Designing a minibinder against a Roseobacter Rap1a domain protein

A valine sits in a loop of the target, a small hydrophobic knob between an arginine and an aspartate, with helices forming the surface nearby. The target is a Rap1a immunity protein domain-containing protein from an unclassified Roseobacter, and the binder is a helical miniprotein of 85 residues. Every structure and every change in binding described here is computed rather than measured.

Target sequence: MRVFIAATICVISYWTPNLTLSDTVMNARTLLDACTRVDIDWVNFCNGFMQAAHDQAVGLGLICVPSGTTRLELVETFDVLASRLIALEPTLGEEAGMDVAIIVLSDAYPCN

Starting binder: SERDRLREKYPEQFRQIREQAINGGEDGAEALASFTLRLLRANGALTPGKSDDEITDLIYDLFAEDGIPDEVLDFAADFVLENRN

Structure prediction before any mutation:
Amino acid sequence: MRVFIAATICVISYWTPNLTLSDTVMNARTLLDACTRVDIDWVNFCNGFMQAAHDQAVGLGLICVPSGTTRLELVETFDVLASRLIALEPTLGEEAGMDVAIIVLSDAYPCN
Amino acid sequence: SERDRLREKYPEQFRQIREQAINGGEDGAEALASFTLRLLRANGALTPGKSDDEITDLIYDLFAEDGIPDEVLDFAADFVLENRN
Repeated sequence: MRVFIAATICVISYWTPNLTLSDTVMNARTLLDACTRVDIDWVNFCNGFMQAAHDQAVGLGLICVPSGTTRLELVETFDVLASRLIALEPTLGEEAGMDVAIIVLSDAYPCN
Repeated sequence: SERDRLREKYPEQFRQIREQAINGGEDGAEALASFTLRLLRANGALTPGKSDDEITDLIYDLFAEDGIPDEVLDFAADFVLENRN
């Protein structure tokens, strides 16, 4: 009985409205800003984000990255191509950052 | 000096990146390279008037006191030079 009361209290506290979870998708403009900021947390965030975008695109068969290509090269490729794409079509800055990352990586690293 | 100005502007970030560059293995080396490129771009340090040697010297000077292995600094310098434009 005491174990169930303690477990219930922990679960209720964990699931209460005090949880701060984002339910929005990071857009491409915000991602591009994060990838250019001078802050180690944002450096690590952007490197991790681009690793995930690469892994998803490979898993979907959308990109073919040459052996030896670094995560740093993927980030730089995103920064250059996403900046150009958003400058030409500003509404793409409002699209999901993951979607724009996969689009620009697919353009840079086509499978043929 | 340009080194002193940059380190004074980002004191916590230089402390944090030192720790990752020394202890983080390959991921730490990548973090240093990314941080250094962003730092130099954001502060206008990658001017056309600087030679590759001047940029490399600045990078070594920026981190001279931090005990970062030379191979990690060389990796960061090479990355910055590849992406200076």

The first design makes two swaps in binder helix 3, Asp27→Glu and Ser34→Trp. Asp27 forms a salt bridge with target Arg71, while Ser34 grazes target Val43, Asn47 and Leu72. The variant is dropped, with far worse predicted binding. It finds no reliable placement on the target. Tryptophan may be too bulky here, though this design alone cannot separate the swaps.

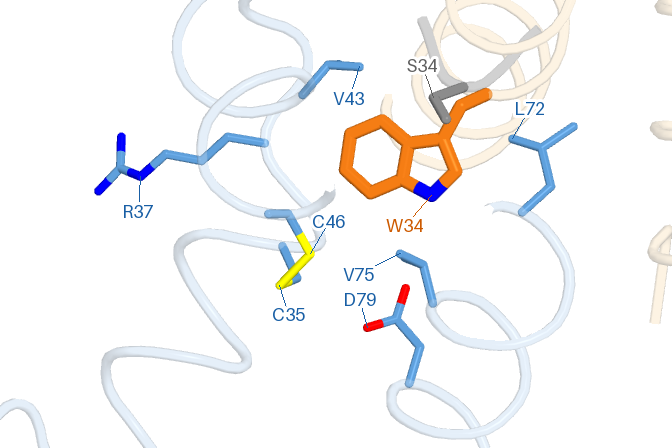
Ser34→Trp, with the old side chain gray, the new one orange, and target residues including Val43, Leu72 and Val75 blue. These views use one predicted model apiece and draw its polar contacts as dashes; the text goes by what most predictions agree on, which may be fewer bonds.

Next comes Arg38→Tyr. This binder arginine hydrogen-bonds to the backbone of target Ala34, Cys35 and Arg37, and lies against target Cys35, Thr36, Arg37 and Val43. Relative to the start, the design is expected to bind far worse. No convincing complex forms, probably because one hydroxyl cannot replace the several hydrogen-bond donors of a guanidinium group.

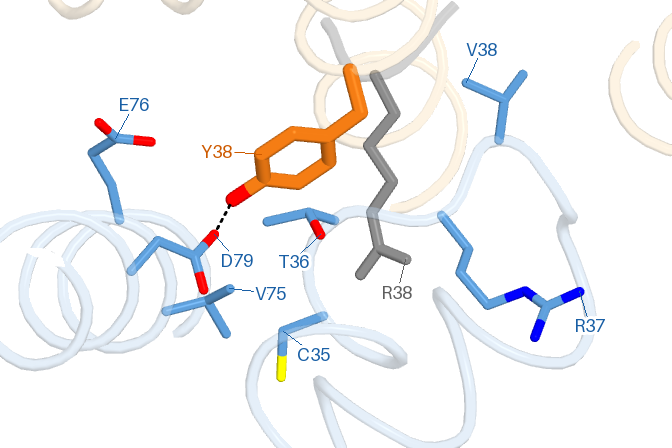
Arg38→Tyr beside target Cys35, Thr36, Arg37 and Val38.

Arg41→Trp replaces the binder's salt-bridge partner for target Glu76. The model suggests that this leaves affinity much lower than before. The binding geometry becomes uncertain, plausibly because a large neutral ring cannot complement the carboxylate.

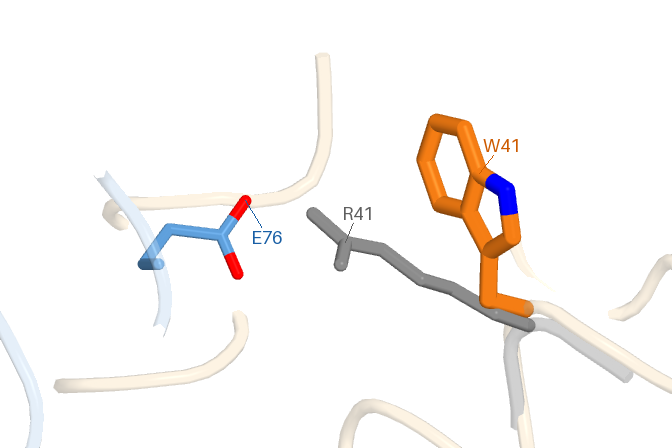
Arg41→Trp beside target Glu76.

Glu30→Arg and Phe79→His come together. Both original residues touch target Leu72, and Glu30 also pairs with target Arg71. In this variant, predicted recognition of the target is far poorer than at the start. There is no dependable pose to inspect. Repulsion between arginines is a reasonable suspect, but the histidine may contribute.

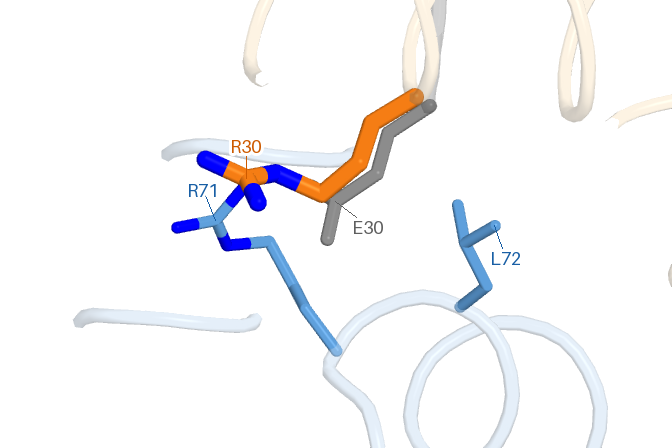
Glu30→Arg beside target Arg71 and Leu72.

Gln20→Phe and Arg41→Tyr put rings where the binder has a hydrogen bond to target Asn44 and a salt bridge to target Glu76. According to the structural model, the pair greatly decreases binding. The binder again fails to settle. Losing Arg41 may be enough to explain this, so the effect at position 20 stays unresolved.

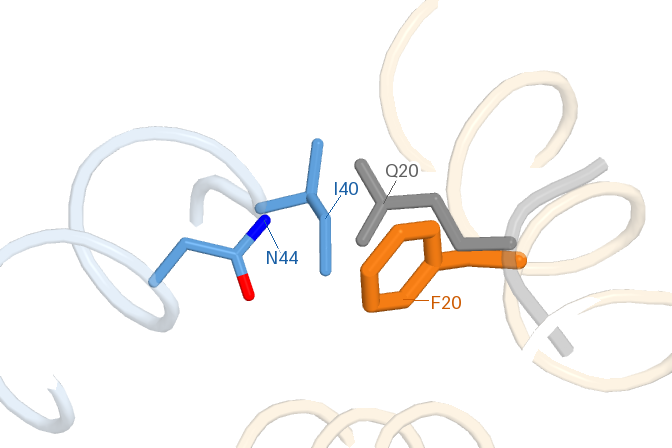
Gln20→Phe beside target Ile40 and Asn44.

Now Asp27→Glu appears alone, lengthening the binder acid that pairs with target Arg71. The variant is a keeper, predicted to bind better, and becomes the best design so far. Glu27 only brushes Arg71, while binder Gln13 gains contact with target Asp39 and Ile40, including a hydrogen bond to the Ile40 backbone. A small shift in seating may be responsible. The result also points to Trp34 as the trouble in the first design.

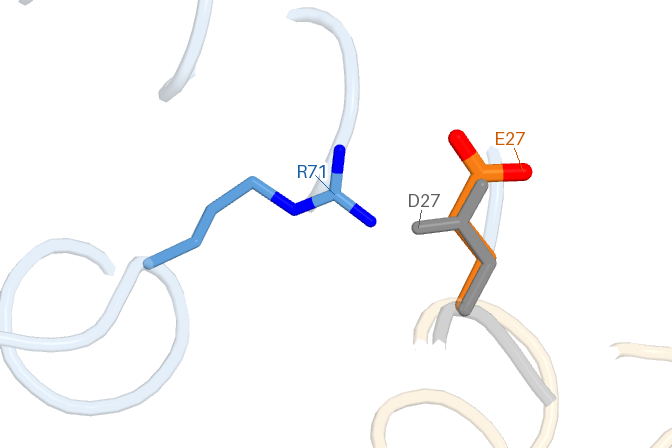
Asp27→Glu beside target Arg71.

With Glu27 in place, Glu82→Lys reverses a charge in binder helix 5, at a position with no lasting target contact. Relative to the best design so far, it is expected to bind better, and it is carried forward. Lys82 has no steady partner either, so contacts do not explain the gain. Longer-range attraction to the acidic target is one possibility.

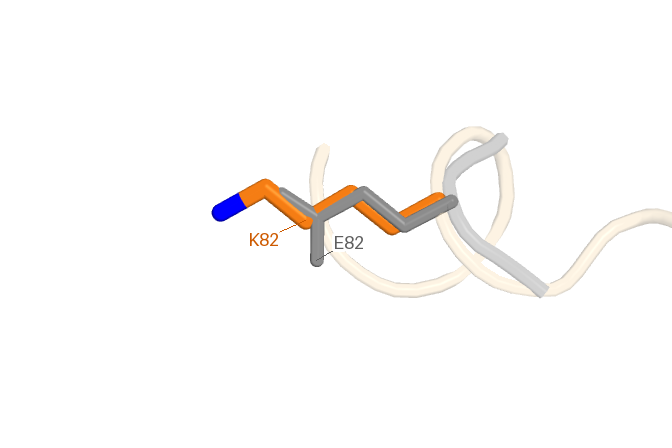
Glu82→Lys, with no target residue near enough to draw.

The next design combines Gln13→Arg and Phe75→Tyr. Binder Gln13 touches target Asp39 and bonds to the Ile40 backbone, while binder Phe75 rests on target Leu72. The model suggests that the pair leaves affinity far lower. No trustworthy arrangement emerges. Both replacements are larger, and either could crowd the interface.

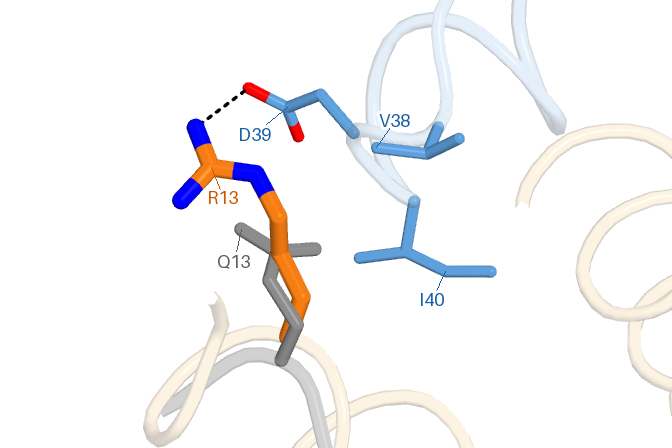
Gln13→Arg beside target Val38, Asp39 and Ile40.

Consider Gln16→Lys with Phe79→Gln. Binder Gln16 skims target Ile40, and binder Phe79 leans on target Leu72. In this variant, computed recognition improves over the best design so far, and both swaps stay. Lys16 lies along Ile40 and forms a salt bridge with target Asp41, which suits a hydrocarbon stem with a charged tip. Gln79 touches and hydrogen-bonds to target Thr70.

The surroundings adjust as well. Binder Gln20 reaches target Ile40, binder Ser34 bonds to target Asn47, and binder Leu37 meets target Leu72 as binder Glu30 and Phe75 leave it. Binder Arg38 stops packing against target Arg37. The new polar pairings probably help, but neither swap can claim the gain alone.

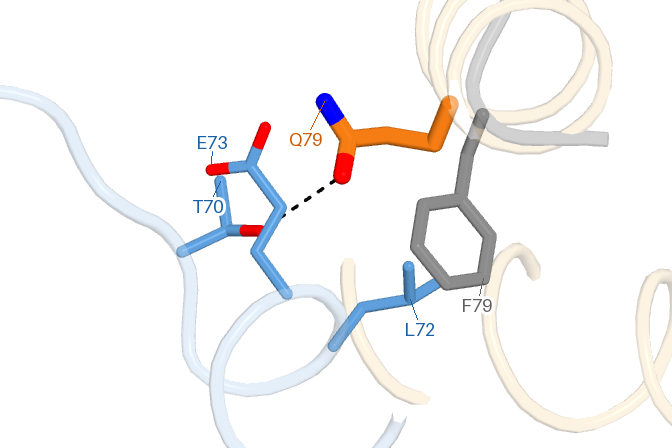
Phe79→Gln beside target Thr70, Leu72 and Glu73.

Gln13→Asp shortens and charges the binder residue that meets target Asp39 and the Ile40 backbone. According to the structural model, binding is essentially unaffected, so Gln13 stays. Asp13 keeps the backbone bond and touches Ile40, but brings like charge near Asp39, and binder Ser34 slips off target Val43. The contacts with Ile40 may offset the repulsion.

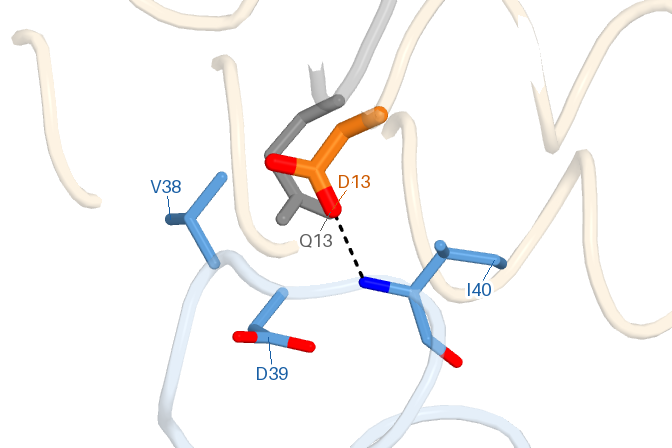
Gln13→Asp beside target Val38, Asp39 and Ile40.

Glu27→Asp restores the binder's original residue where glutamate hardly reaches target Arg71. The variant brings no predicted gain or loss, and Glu27 is retained. The salt bridge returns, apparently adding little. Notice that the earlier advantage of glutamate does not reappear, which suggests that a swap's value depends on the rest of the binder.

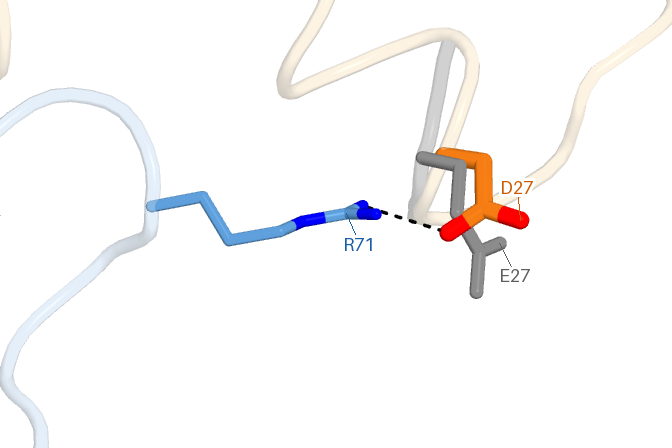
Glu27→Asp beside target Arg71.

Glu30→Asp trims a binder side chain that lies against target Arg71, pairs with its charge and bonds to its backbone. Relative to the best design so far, it is expected to bind about the same, and Glu30 remains. Only the salt bridge survives, so charge may matter more here than reach.

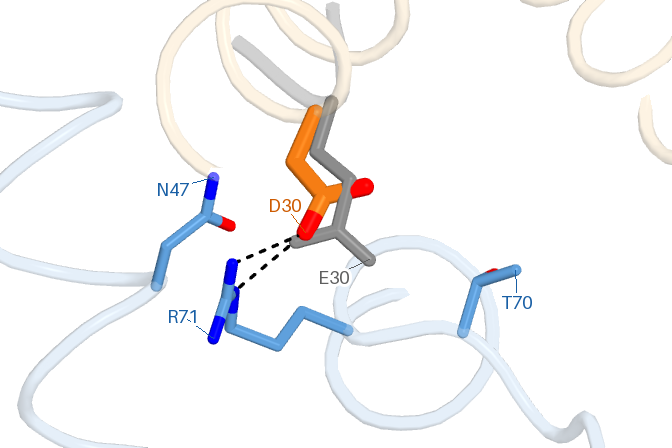
Glu30→Asp beside target Asn47, Thr70 and Arg71.

Leu37→Tyr enlarges a residue of binder helix 3 that sits on target Leu72. The model suggests that affinity stays roughly where it was, and the swap is not adopted. Tyr37 keeps that contact and also touches and hydrogen-bonds to target Glu76, while binder Lys82 meets target Glu73. The added contacts may merely repay the cost of taking polar groups out of water.

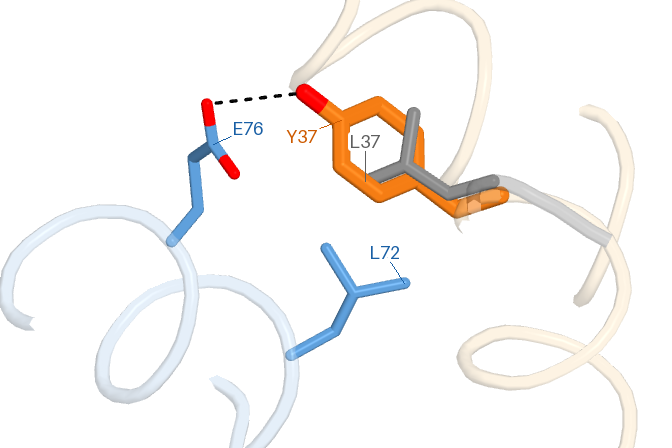
Leu37→Tyr beside target Leu72 and Glu76.

Arg38→Tyr now comes with Leu39→Tyr. Binder Arg38 holds the target backbone at Ala34, Cys35 and Arg37, and binder Leu39 covers the target's loop valine, Val38. In this variant, predicted recognition is poorer than in the best design so far. Both tyrosines touch Val38, and Tyr38 also meets target Val43, but the backbone bonds vanish and binder Tyr10 loses Val38. Binder Glu27, Glu30 and Phe35 gain contacts with target Arg71, Thr70 and Asp39, respectively. Given the earlier single swap, the missing arginine is the likelier cause.

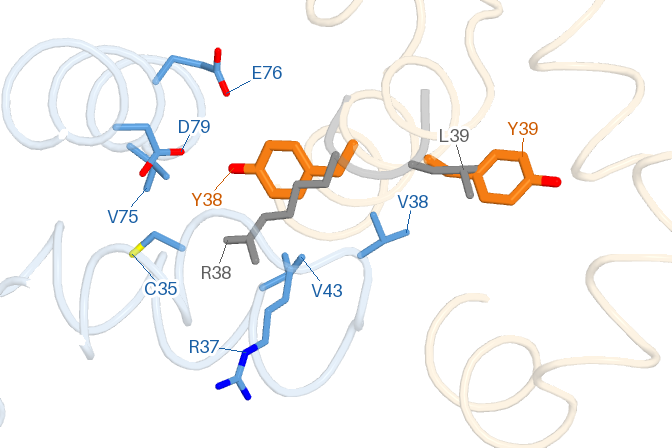
Arg38→Tyr and Leu39→Tyr beside target Cys35, Arg37, Val38 and Val43.

Phe35→Asn exchanges a binder ring resting on target Val38 for a small amide. According to the structural model, this sharply decreases binding. Asn35 bonds to the Val38 backbone and touches target Ile40 and Val43, while binder Ser34 loses Val43. A hydrogen bond seems a poor substitute for hydrophobic cover over the valine.

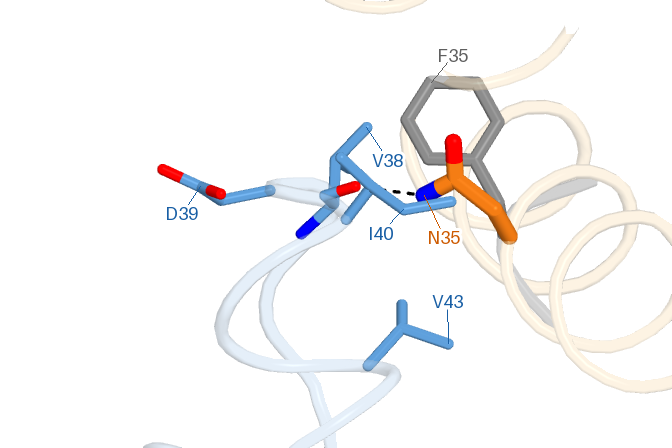
Phe35→Asn beside target Val38, Asp39, Ile40 and Val43.

Lys16→Arg alters the binder residue spanning target Ile40 and Asp41. The variant shows no real gain or loss in predicted binding, so Lys16 stays. Arginine makes the same contacts, suggesting that either long, positive side chain serves.

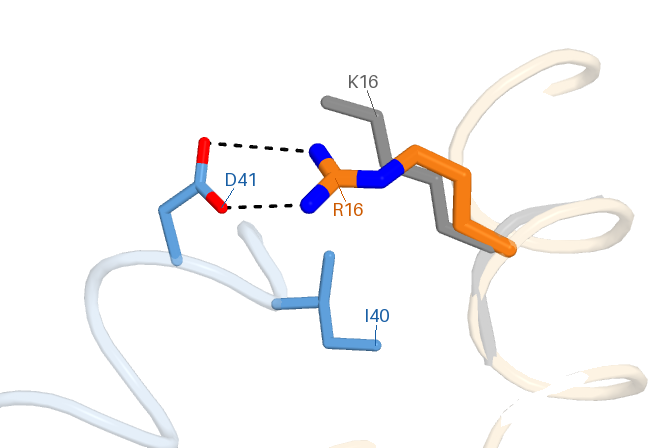
Lys16→Arg beside target Ile40 and Asp41.

Lys16→Trp is paired with Ser34→Leu. Binder Lys16 engages target Ile40 and Asp41, while binder Ser34 touches target Val43 and bonds to target Asn47. Relative to the best design so far, the pair is expected to bind far worse. No well-defined complex results. Crowding at position 34 would fit the earlier tryptophan there, but the lost charge at 16 could also matter.

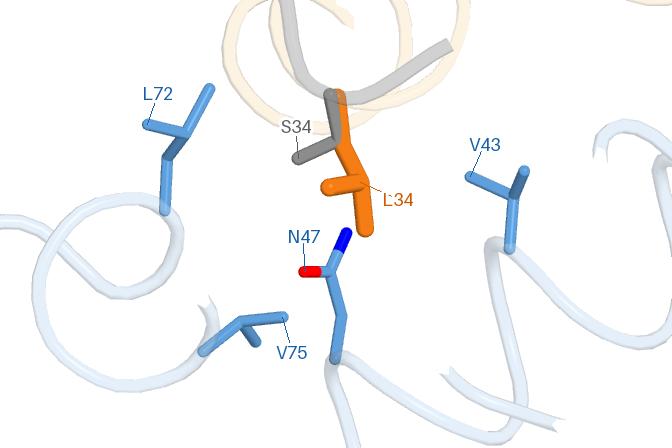
Ser34→Leu beside target Val43, Asn47, Leu72 and Val75.

The best design overall carries Gln16→Lys, Asp27→Glu, Phe79→Gln and Glu82→Lys. It is predicted to bind far better than the start, with a confidently modelled interface.

Final binder: SERDRLREKYPEQFRKIREQAINGGEEGAEALASFTLRLLRANGALTPGKSDDEITDLIYDLFAEDGIPDEVLDFAADQVLKNRN

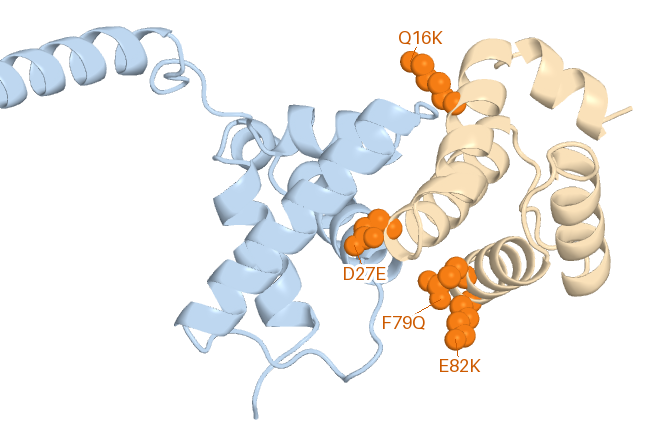
The whole final complex, with the target pale blue, the binder pale orange and the side chains changed from the start as orange spheres.

Against this target, the predictions most clearly favor three features of binder helix 3: a hydrophobic ring at 35 over target Val38, an arginine at 38 to bond with the target backbone, and an arginine at 41 facing target Glu76. They also favor a small residue at binder position 34 and either acid at 30, opposite target Arg71. A long, positive side chain at binder position 16 and glutamine at 79 are supported as a pair, reaching target Asp41 and Thr70, and lysine is preferred to glutamate at binder position 82.

The changes to avoid in the binder, by these predictions, are bulk at 34, a small polar residue at 35 and aromatic replacements for Arg38 or Arg41. With less certainty, since each came with another swap, the same goes for arginine at 13 or 30.